Biochemist: The target is precorrin-2 dehydrogenase from Campylobacterales: MAYFPMFVNLEQCDCLVVGGGEVALRKIEQLVKFSPRLTVIAPSVHPEISELARHYPIAIYERGYSINDLEGRFLVIGALDDLFEQERIFNYCKENHIHVNCVDSPLLCSFIFPALIVNDDLTIGINTAGRAPAVSSALRKFLTTLIPKGIGDLIDHVDSIRHSEPVGKERQEKIIRICKDFFGQ

The starting minibinder is: MTDAETAMALKEETMDFVRNGATKEQLRDLLNEVKKLYNKHEGDNGEEMTIDMIALAKKLMRVLKKELAK

In silico complex, binder last:
């Protein structure tokens, strides 16, 4: 297993989802949280995808995909039912150095979706490479309960101090104390 | 072999059987192996990789059942 954890800024990135079913919906729901330039291509789309497009900037094209639709994308999600078309998408992306996630290729994806906690400005990703999904589920629930309400306010407060108070030991000690108090340390 | 490696091998064999043909006994044997993978992980929803693997197993079962009905 060699999935290095990294946070990718998806703003302004061209992200393509090929497919409009339940798999596509699940991936879109996760991607929209990070403000990509999101395009969905499928002959028909799940009603909930259409609903998301009313609230998020999602470009939907109700047609079959063409291999040319993949050209120049930062990231592609292959979410078709057809096994052979999924292989075609995967191979094209691999050959053209496009980041690809295909459901049908769990070992060959260039990236994976972690278990996510998103809480204002805080993001936590959890991954066991599919070895222990029950552990990931339990840990996600535990961490969600453990993280105090107001973590976003703490981040804003510390950020404000860092920008408005003089650099030095006193500011450093103040920030450390604020953080320790917040986490009951 | 990891479960993800098993899933990939089952997918490749299913695609080979569709592409090149297979006996009903071969199709039944492969369907049984896919069912084992599916049953092992049914309900596991803690990670996207596992959810995707379960979805693949369902797809393979549909494809193999369709081939058996021919």
């Amino acid at each position: 297993m060699a999935y290095f954890p990294m946070f990718v800024n998806l703003e302004q990135c061209d992200c393509l989802v090929v497919g409009g079913g339940e798999v596509a919906l699940r991936k879109i729901e996760q991607l929209v949280k990070f403000s990509p330039r999101l395009t969905v291509i499928a002959p028909s789309v799940h009603p909930e995808i259409s609903e998301l497009a009313r609230h998020y900037p999602i470009a939907i094209y109700e047609r079959g995909y063409s291999i040319n639709d993949l050209e120049g994308r930062f990231l592609v999600i292959g979410a078709l039912d057809d096994l052979f078309e999924q292989e075609r998408i995967f191979n094209y992306c691999k050959e053209n150095h496009i980041h690809v996630n295909c459901v049908d290729s769990p070992l060959l994806c260039s990236f994976i979706f972690p278990a996510l906690i998103v809480n204002d400005d805080l993001t936590i990703g959890i991954n066991t490479a599919g070895r222990a999904p029950a552990v990931s589920s339990a840990l996600r629930k535990f961490l969600t309960t453990l993280i105090p309400k107001g973590i976003g306010d703490l981040i804003d407060h510390v950020d404000s101090i860092r920008h408005s108070e003089p650099v030095g030991k006193e500011r450093q000690e103040k920030i450390i104390r604020i953080c320790k108090d917040f986490f009951g340390q | 072999m990891t479960d993800a490696e098993t899933a990939m091998a089952l997918k490749e064999e299913t695609m080979d059987f569709v592409r090149n043909g297979a006996t009903k006994e071969q199709l039944r044997d492969l369907l049984n192996e896919v069912k084992k993978l599916y049953n092992k992980h049914e309900g596991d929803n803690g990670e996207e990789m596992t959810i995707d693997m379960i979805a693949l197993a369902k797809k393979l079962m549909r494809v193999l059942k369709k081939e058996l009905a021919k």

Structural biologist: All structures and outcomes here are computed from predicted binding interfaces, not measured.

Biochemist: The first round is p.Met15Leu, in the binder's first helix. What happens?

Structural biologist: Met15 lies against the target's Leu83, Phe84 and Glu87. With leucine, the design ranks worse, so the start remains the incumbent. Leu15 loses Glu87, probably because a branched side chain lacks methionine's reach.

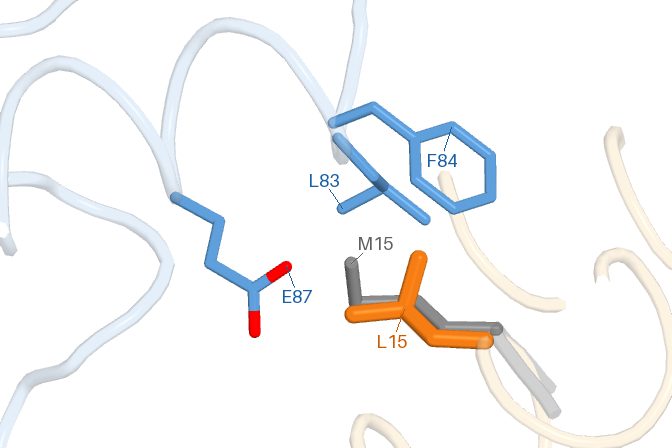
Substitution p.Met15Leu, with the old side chain gray, the new one orange, and target Leu83, Phe84 and Glu87 blue. The close-ups each come from a single predicted structure, whose polar contacts are dashed; some don't hold up in repeat predictions, and the text doesn't count them.

Biochemist: And p.Ala4Met, earlier in that helix?

Structural biologist: Ala4 touches target Leu107. The variant ranks better and becomes the incumbent. Met4 reaches target Pro106 too, plausibly burying more nonpolar surface, while binder Met49 gains contact with target Ile112.

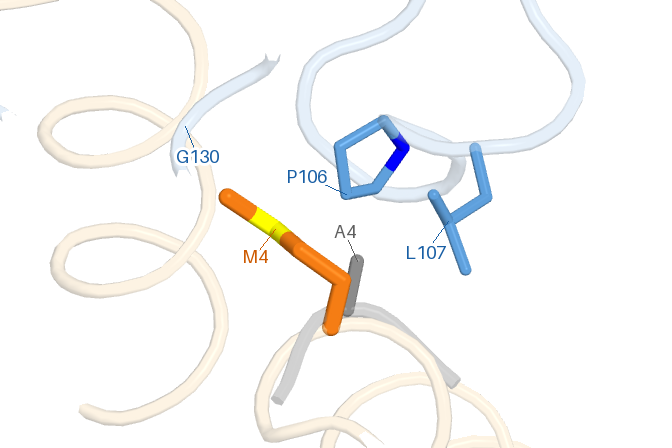
Substitution p.Ala4Met beside target Pro106, Leu107 and Gly130.

Biochemist: With Met4 carried forward, what about p.Thr50Val + p.Ile51Gln in the third helix?

Structural biologist: Thr50 meets target Pro133, and Ile51 meets target Arg26. The pair ranks about the same and is not kept. Both contacts survive and Val50 adds target Gly130, though binder Met8 leaves target Leu107. These positions seem to tolerate some change in polarity.

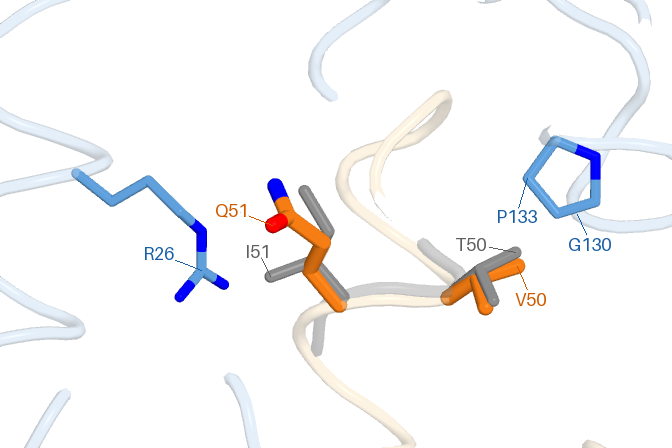
Substitutions p.Thr50Val + p.Ile51Gln with target Arg26, Gly130 and Pro133.

Biochemist: How does p.Glu47Thr + p.Arg62Tyr fare?

Structural biologist: Glu47, in a binder loop, hydrogen-bonds to the target backbone at Thr128, Ala129 and Gly130, and to the Thr128 and Ser136 side chains. Arg62, in the third helix, forms a salt bridge with target Asp81. This round ranks far worse. Thr47 only grazes target Pro133 and Ser136, and Tyr62 finds no lasting partner. Threonine probably cannot replace a carboxylate nestled among hydrogen-bond donors, but the lost salt bridge may matter too.

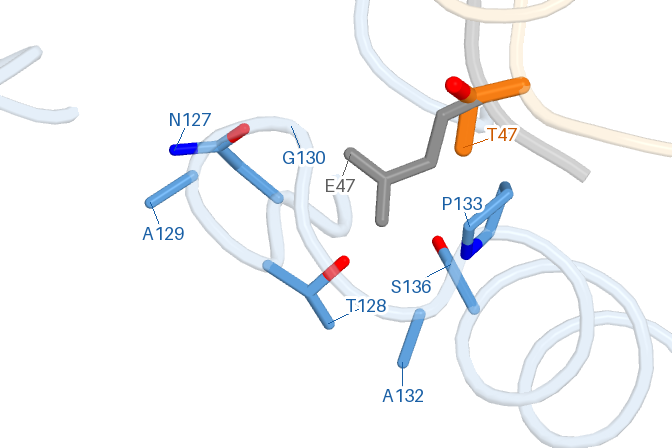
Substitution p.Glu47Thr near target Thr128, Ala129, Gly130 and Ser136.

Biochemist: What comes of p.Asp44Phe + p.Ala55Leu?

Structural biologist: Asp44, in the binder loop, rests against target Pro133, while Ala55, in the third helix, has no stable contact. The result ranks worse. Phe44 loses the proline, Leu55 only brushes target Val23 and Arg26, and binder Glu47 loses its bond to target Ala129. The added hydrophobic bulk apparently finds nowhere to settle.

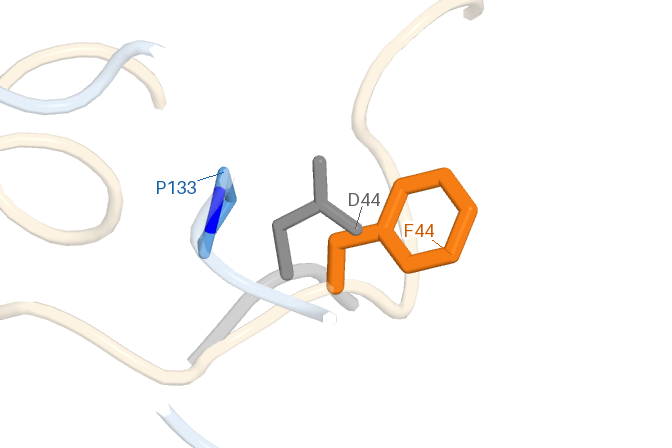
Substitution p.Asp44Phe with target Pro133.

Biochemist: And p.Arg19Tyr + p.Asp52Gln?

Structural biologist: Arg19, in the first helix, lies against target Phe84 and pairs with Glu87. Asp52, in the third, bridges to target Arg26 and Lys27 and touches Val103. Together the substitutions rank far worse. Tyr19 disengages, while Gln52 hydrogen-bonds to target Asn101 and contacts Val103 and Pro106. Those neutral contacts probably cannot repay the lost salt bridges, though neither substitution can be singled out.

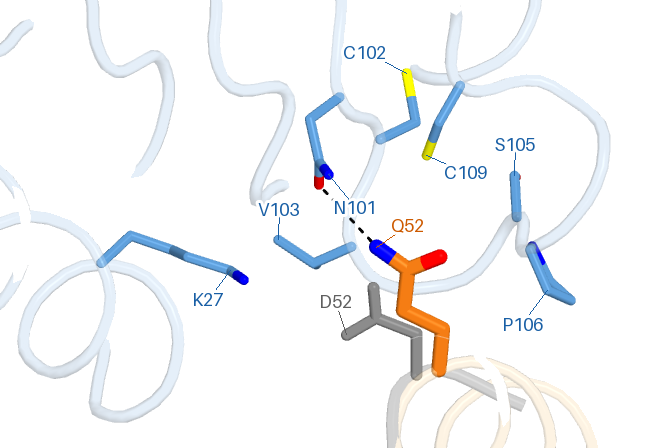
Substitution p.Asp52Gln among target Lys27, Asn101, Val103 and Pro106.

Biochemist: What does p.Val18Thr + p.Ile51Pro do?

Structural biologist: Val18, in the first helix, contacts target Phe84, and Ile51 contacts target Arg26. This ranks far worse. The binder cannot be placed reliably, so there are no contacts to interpret. Proline may disturb the third helix, and threonine may suit the aromatic ring less well.

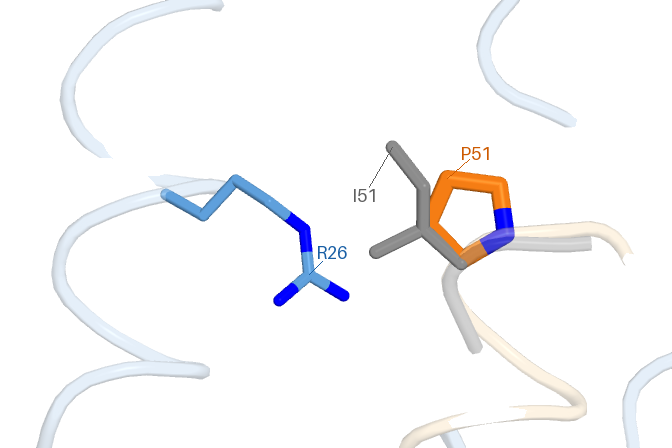
Substitution p.Ile51Pro near target Arg26, with the variant overlaid on the earlier design's pose.

Biochemist: How about p.Met8Gln, in the first helix?

Structural biologist: Met8 lies along the target loop from Ser105 to Leu108. The ranking is essentially unchanged, and the incumbent stays. Gln8 retains only target Leu107 and Leu108, suggesting that methionine's other contacts are dispensable.

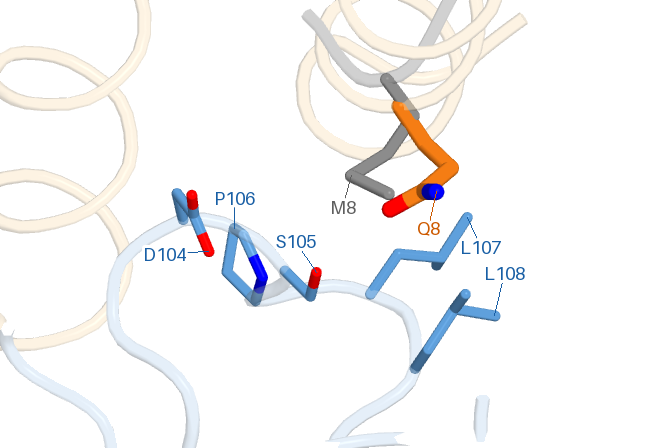
Substitution p.Met8Gln along target Ser105, Pro106, Leu107 and Leu108.

Biochemist: And p.Lys59Arg, in the third helix?

Structural biologist: Lys59 hydrogen-bonds to the target backbone at Leu80 and Asp81, touches Leu83 and forms a salt bridge with Asp104. Arginine ranks worse here. It keeps only a packing contact with target Asp81. The charge is the same, but in this setting its broader tip apparently misses lysine's polar partners.

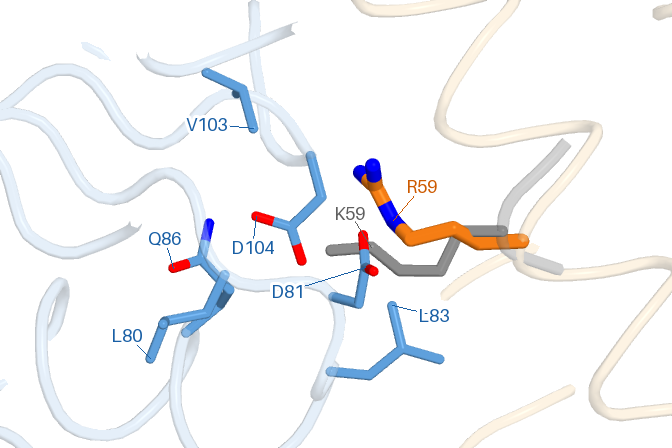
Substitution p.Lys59Arg with target Leu80, Asp81, Leu83 and Asp104.

Biochemist: What about p.Glu48Lys, where that helix begins?

Structural biologist: Glu48 forms salt bridges with target Arg26 and Lys27, hydrogen-bonds to Gln30 and touches Phe113. The design ranks far worse, with no dependable binding arrangement. A positive charge facing those basic residues is probably repelled.

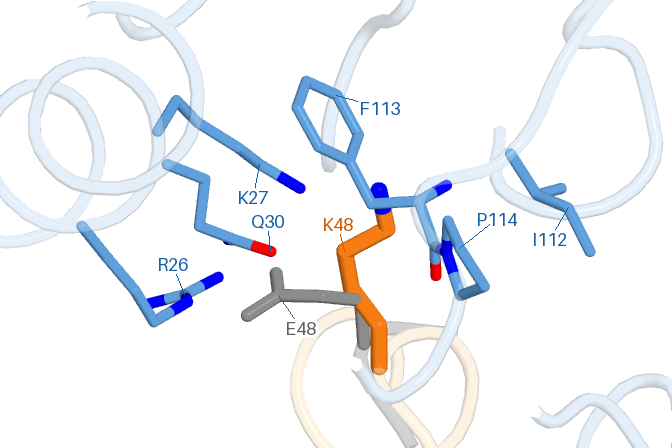
Substitution p.Glu48Lys, overlaid on the earlier design's pose, near target Arg26, Lys27, Gln30 and Phe113.

Biochemist: Where does p.Glu48Gln + p.Leu56Tyr land?

Structural biologist: Glu48 engages that same basic patch, and Leu56, further along the helix, leans on target Asp104. It ranks far worse. Again the binder's placement is uncertain. Losing the charge, adding a bulky ring, or both could be responsible.

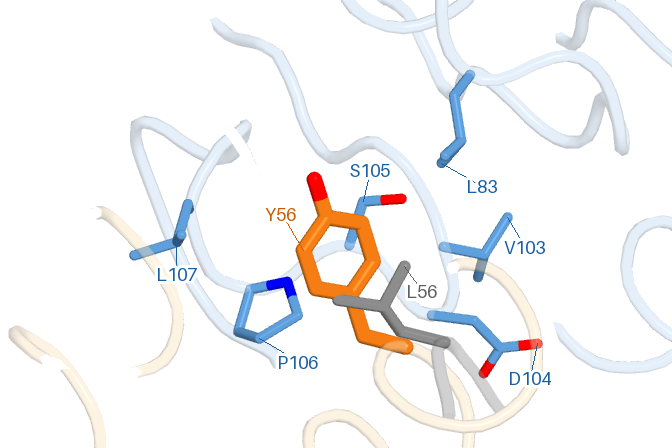
Substitution p.Leu56Tyr near target Leu83, Val103, Asp104 and Pro106.

Biochemist: And p.Ala55Leu + p.Leu56Ala?

Structural biologist: Ala55 has no regular partner, and Leu56 touches target Asp104. The swap ranks worse. Ala56 still meets that aspartate, but Leu55 merely skims target Val23 and Arg26. Binder Lys11 loses its bond to the target's Asp104 backbone, and binder Met8 and Glu48 lose some packing, so moving the bulk may unsettle the fit.

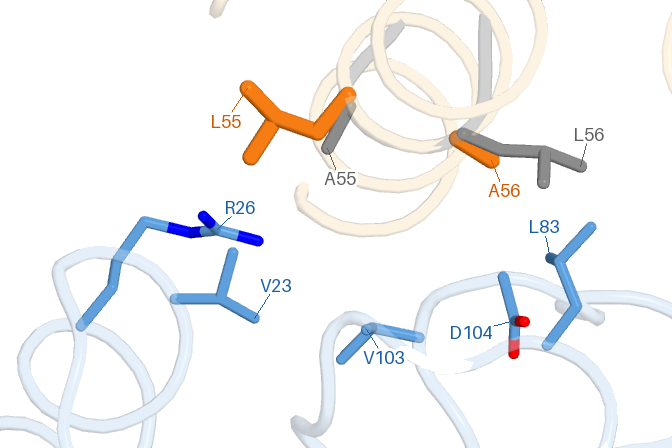
Substitutions p.Ala55Leu + p.Leu56Ala with target Val23, Arg26 and Asp104.

Biochemist: What follows from p.Leu56Ser + p.Arg62Gln?

Structural biologist: Leu56 sits against target Asp104, and Arg62 pairs with target Asp81. The combination ranks far worse. Ser56 hydrogen-bonds to the target's Asp104 backbone, binder Lys11 trades its own bond there for a salt bridge, and Gln62 holds no contact. The new polar interactions seem not to offset losing leucine's bulk and arginine's charge.

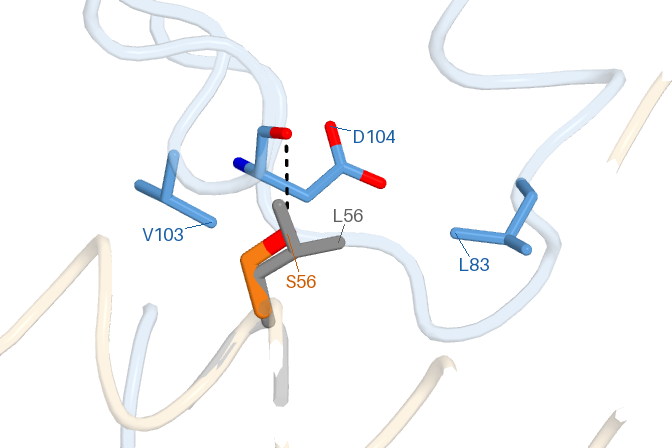
Substitution p.Leu56Ser beside target Leu83, Val103 and Asp104.

Biochemist: How does p.Glu47Met + p.Lys59Leu compare?

Structural biologist: Glu47 bonds to the target loop around Thr128, and Lys59 to target Leu80, Asp81 and Asp104. It ranks far worse than the incumbent. Met47 leaves that loop for glancing contacts around target Arg26, Gln30 and Phe113, while Leu59 simply rests against target Asp81 and Leu83. Neither recreates the polar bonds, which likely explains the drop.

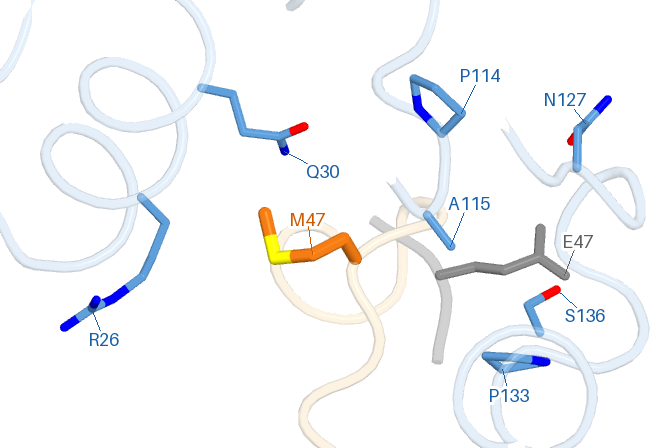
Substitution p.Glu47Met with target Arg26, Gln30, Pro133 and Ser136.

Biochemist: And p.Ala55Lys?

Structural biologist: Ala55 makes no consistent contact, and lysine there ranks worse. Lys55 hardly reaches target Glu22 and Arg26, and binder Arg62 loses its bridge to target Asp81. A long, positive side chain may fit poorly beside the target's arginine.

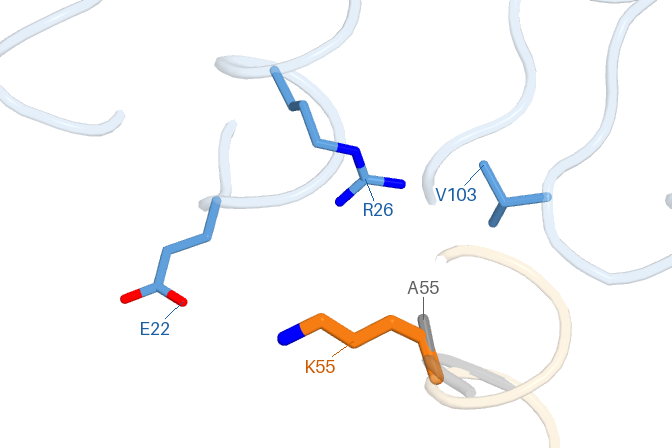
Substitution p.Ala55Lys near target Glu22, Arg26 and Val103.

Biochemist: What about p.Met8Gln + p.Ala55Val?

Structural biologist: Met8 covers target Ser105 through Leu108, while Ala55 is unengaged. This pair ranks better and becomes the incumbent. Gln8 keeps target Leu107 and Leu108, Val55 nestles against target Val23 and Val103, and binder Leu56 gains target Pro106. Since p.Met8Gln alone changes little, valine probably drives the gain, its compact shape fitting a nonpolar spot that leucine and lysine miss.

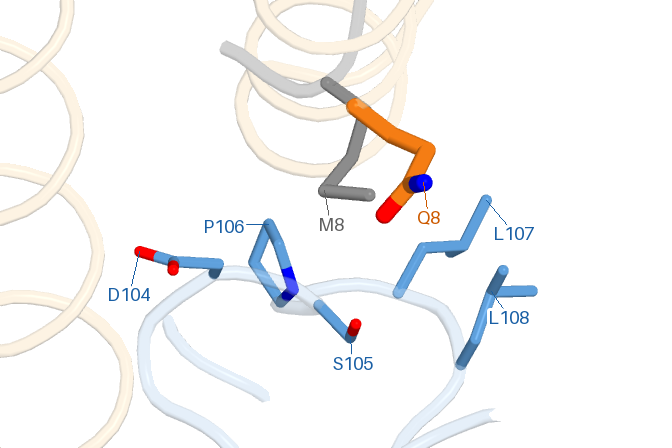
Substitution p.Met8Gln beside target Pro106, Leu107 and Leu108.

Biochemist: On that incumbent, what does p.Ile51Thr + p.Lys59Arg do?

Structural biologist: Ile51 touches target Arg26, and Lys59 bonds to target Leu80, Asp81 and Asp104. The design ranks better, and both substitutions carry forward. Thr51 keeps its Arg26 contact. Arg59 now hydrogen-bonds to the target's Leu80 backbone and forms a salt bridge with Asp81, while binder Lys11 pairs with target Asp104. Arginine alone ranks worse in the earlier design, so its fit may depend on Thr51, Val55 or Gln8; the credit cannot be divided.

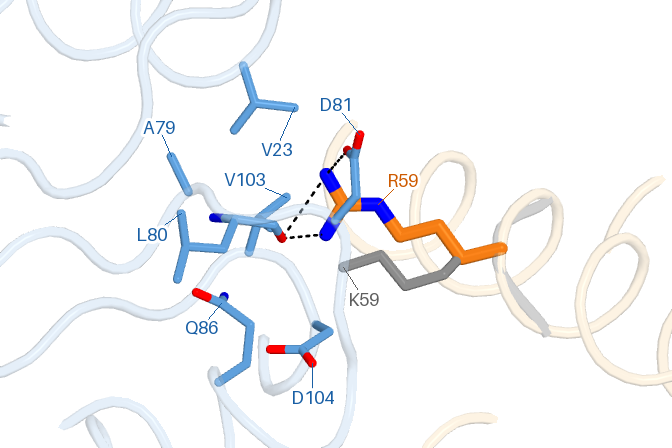
Substitution p.Lys59Arg among target Leu80, Asp81 and Asp104.

Biochemist: And p.Val55Leu + p.Arg59Leu?

Structural biologist: Val55 contacts target Val23 and Val103, and Arg59 bonds to target Leu80 and Asp81. This ranks worse. Leu55 only grazes target Val23 and Arg26, and Leu59 touches target Asp81 and Leu83 without polar bonds. Poorer fit and lost charge may both contribute.

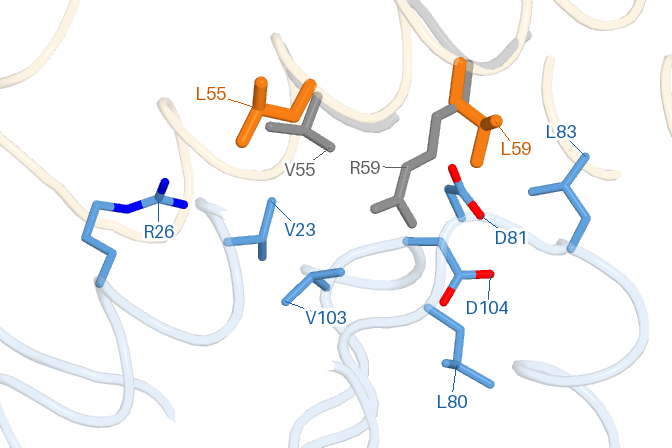
Substitutions p.Val55Leu + p.Arg59Leu with target Val23, Arg26, Asp81 and Leu83.

Biochemist: Which design is best overall?

Structural biologist: The one carrying p.Ala4Met + p.Met8Gln + p.Ile51Thr + p.Ala55Val + p.Lys59Arg. It ranks far better than the start, and its interface is predicted with confidence. Its sequence is: MTDMETAQALKEETMDFVRNGATKEQLRDLLNEVKKLYNKHEGDNGEEMTTDMIVLAKRLMRVLKKELAK

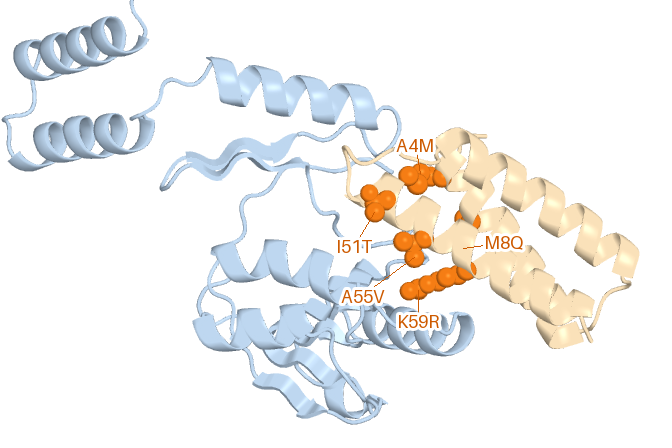
The whole final complex, with the target pale blue, the binder pale orange and side chains that differ from the start as orange spheres.

Biochemist: So what does this target want from a binder?

Structural biologist: The predictions favor acidic binder residues at the loop and early third helix: Glu47 for the hydrogen-bond donors around target Thr128, and Glu48 and Asp52 for target Arg26 and Lys27. They also favor basic binder residues at 11, 19 and 59, facing target Asp104, Glu87 and Asp81, with the choice of lysine or arginine at 59 depending on context. Much of this rests on paired substitutions, and Lys11's role on contacts alone.

For packing, they favor methionine's reach at binder positions 4 and 15 and a compact valine at 55, with Val18 and Leu56 retained. Positions 8, 50 and 51 look more tolerant. They disfavor reversing the charge at 48, stripping out the polar anchors, placing longer side chains at 55 and, probably, putting proline in the third helix.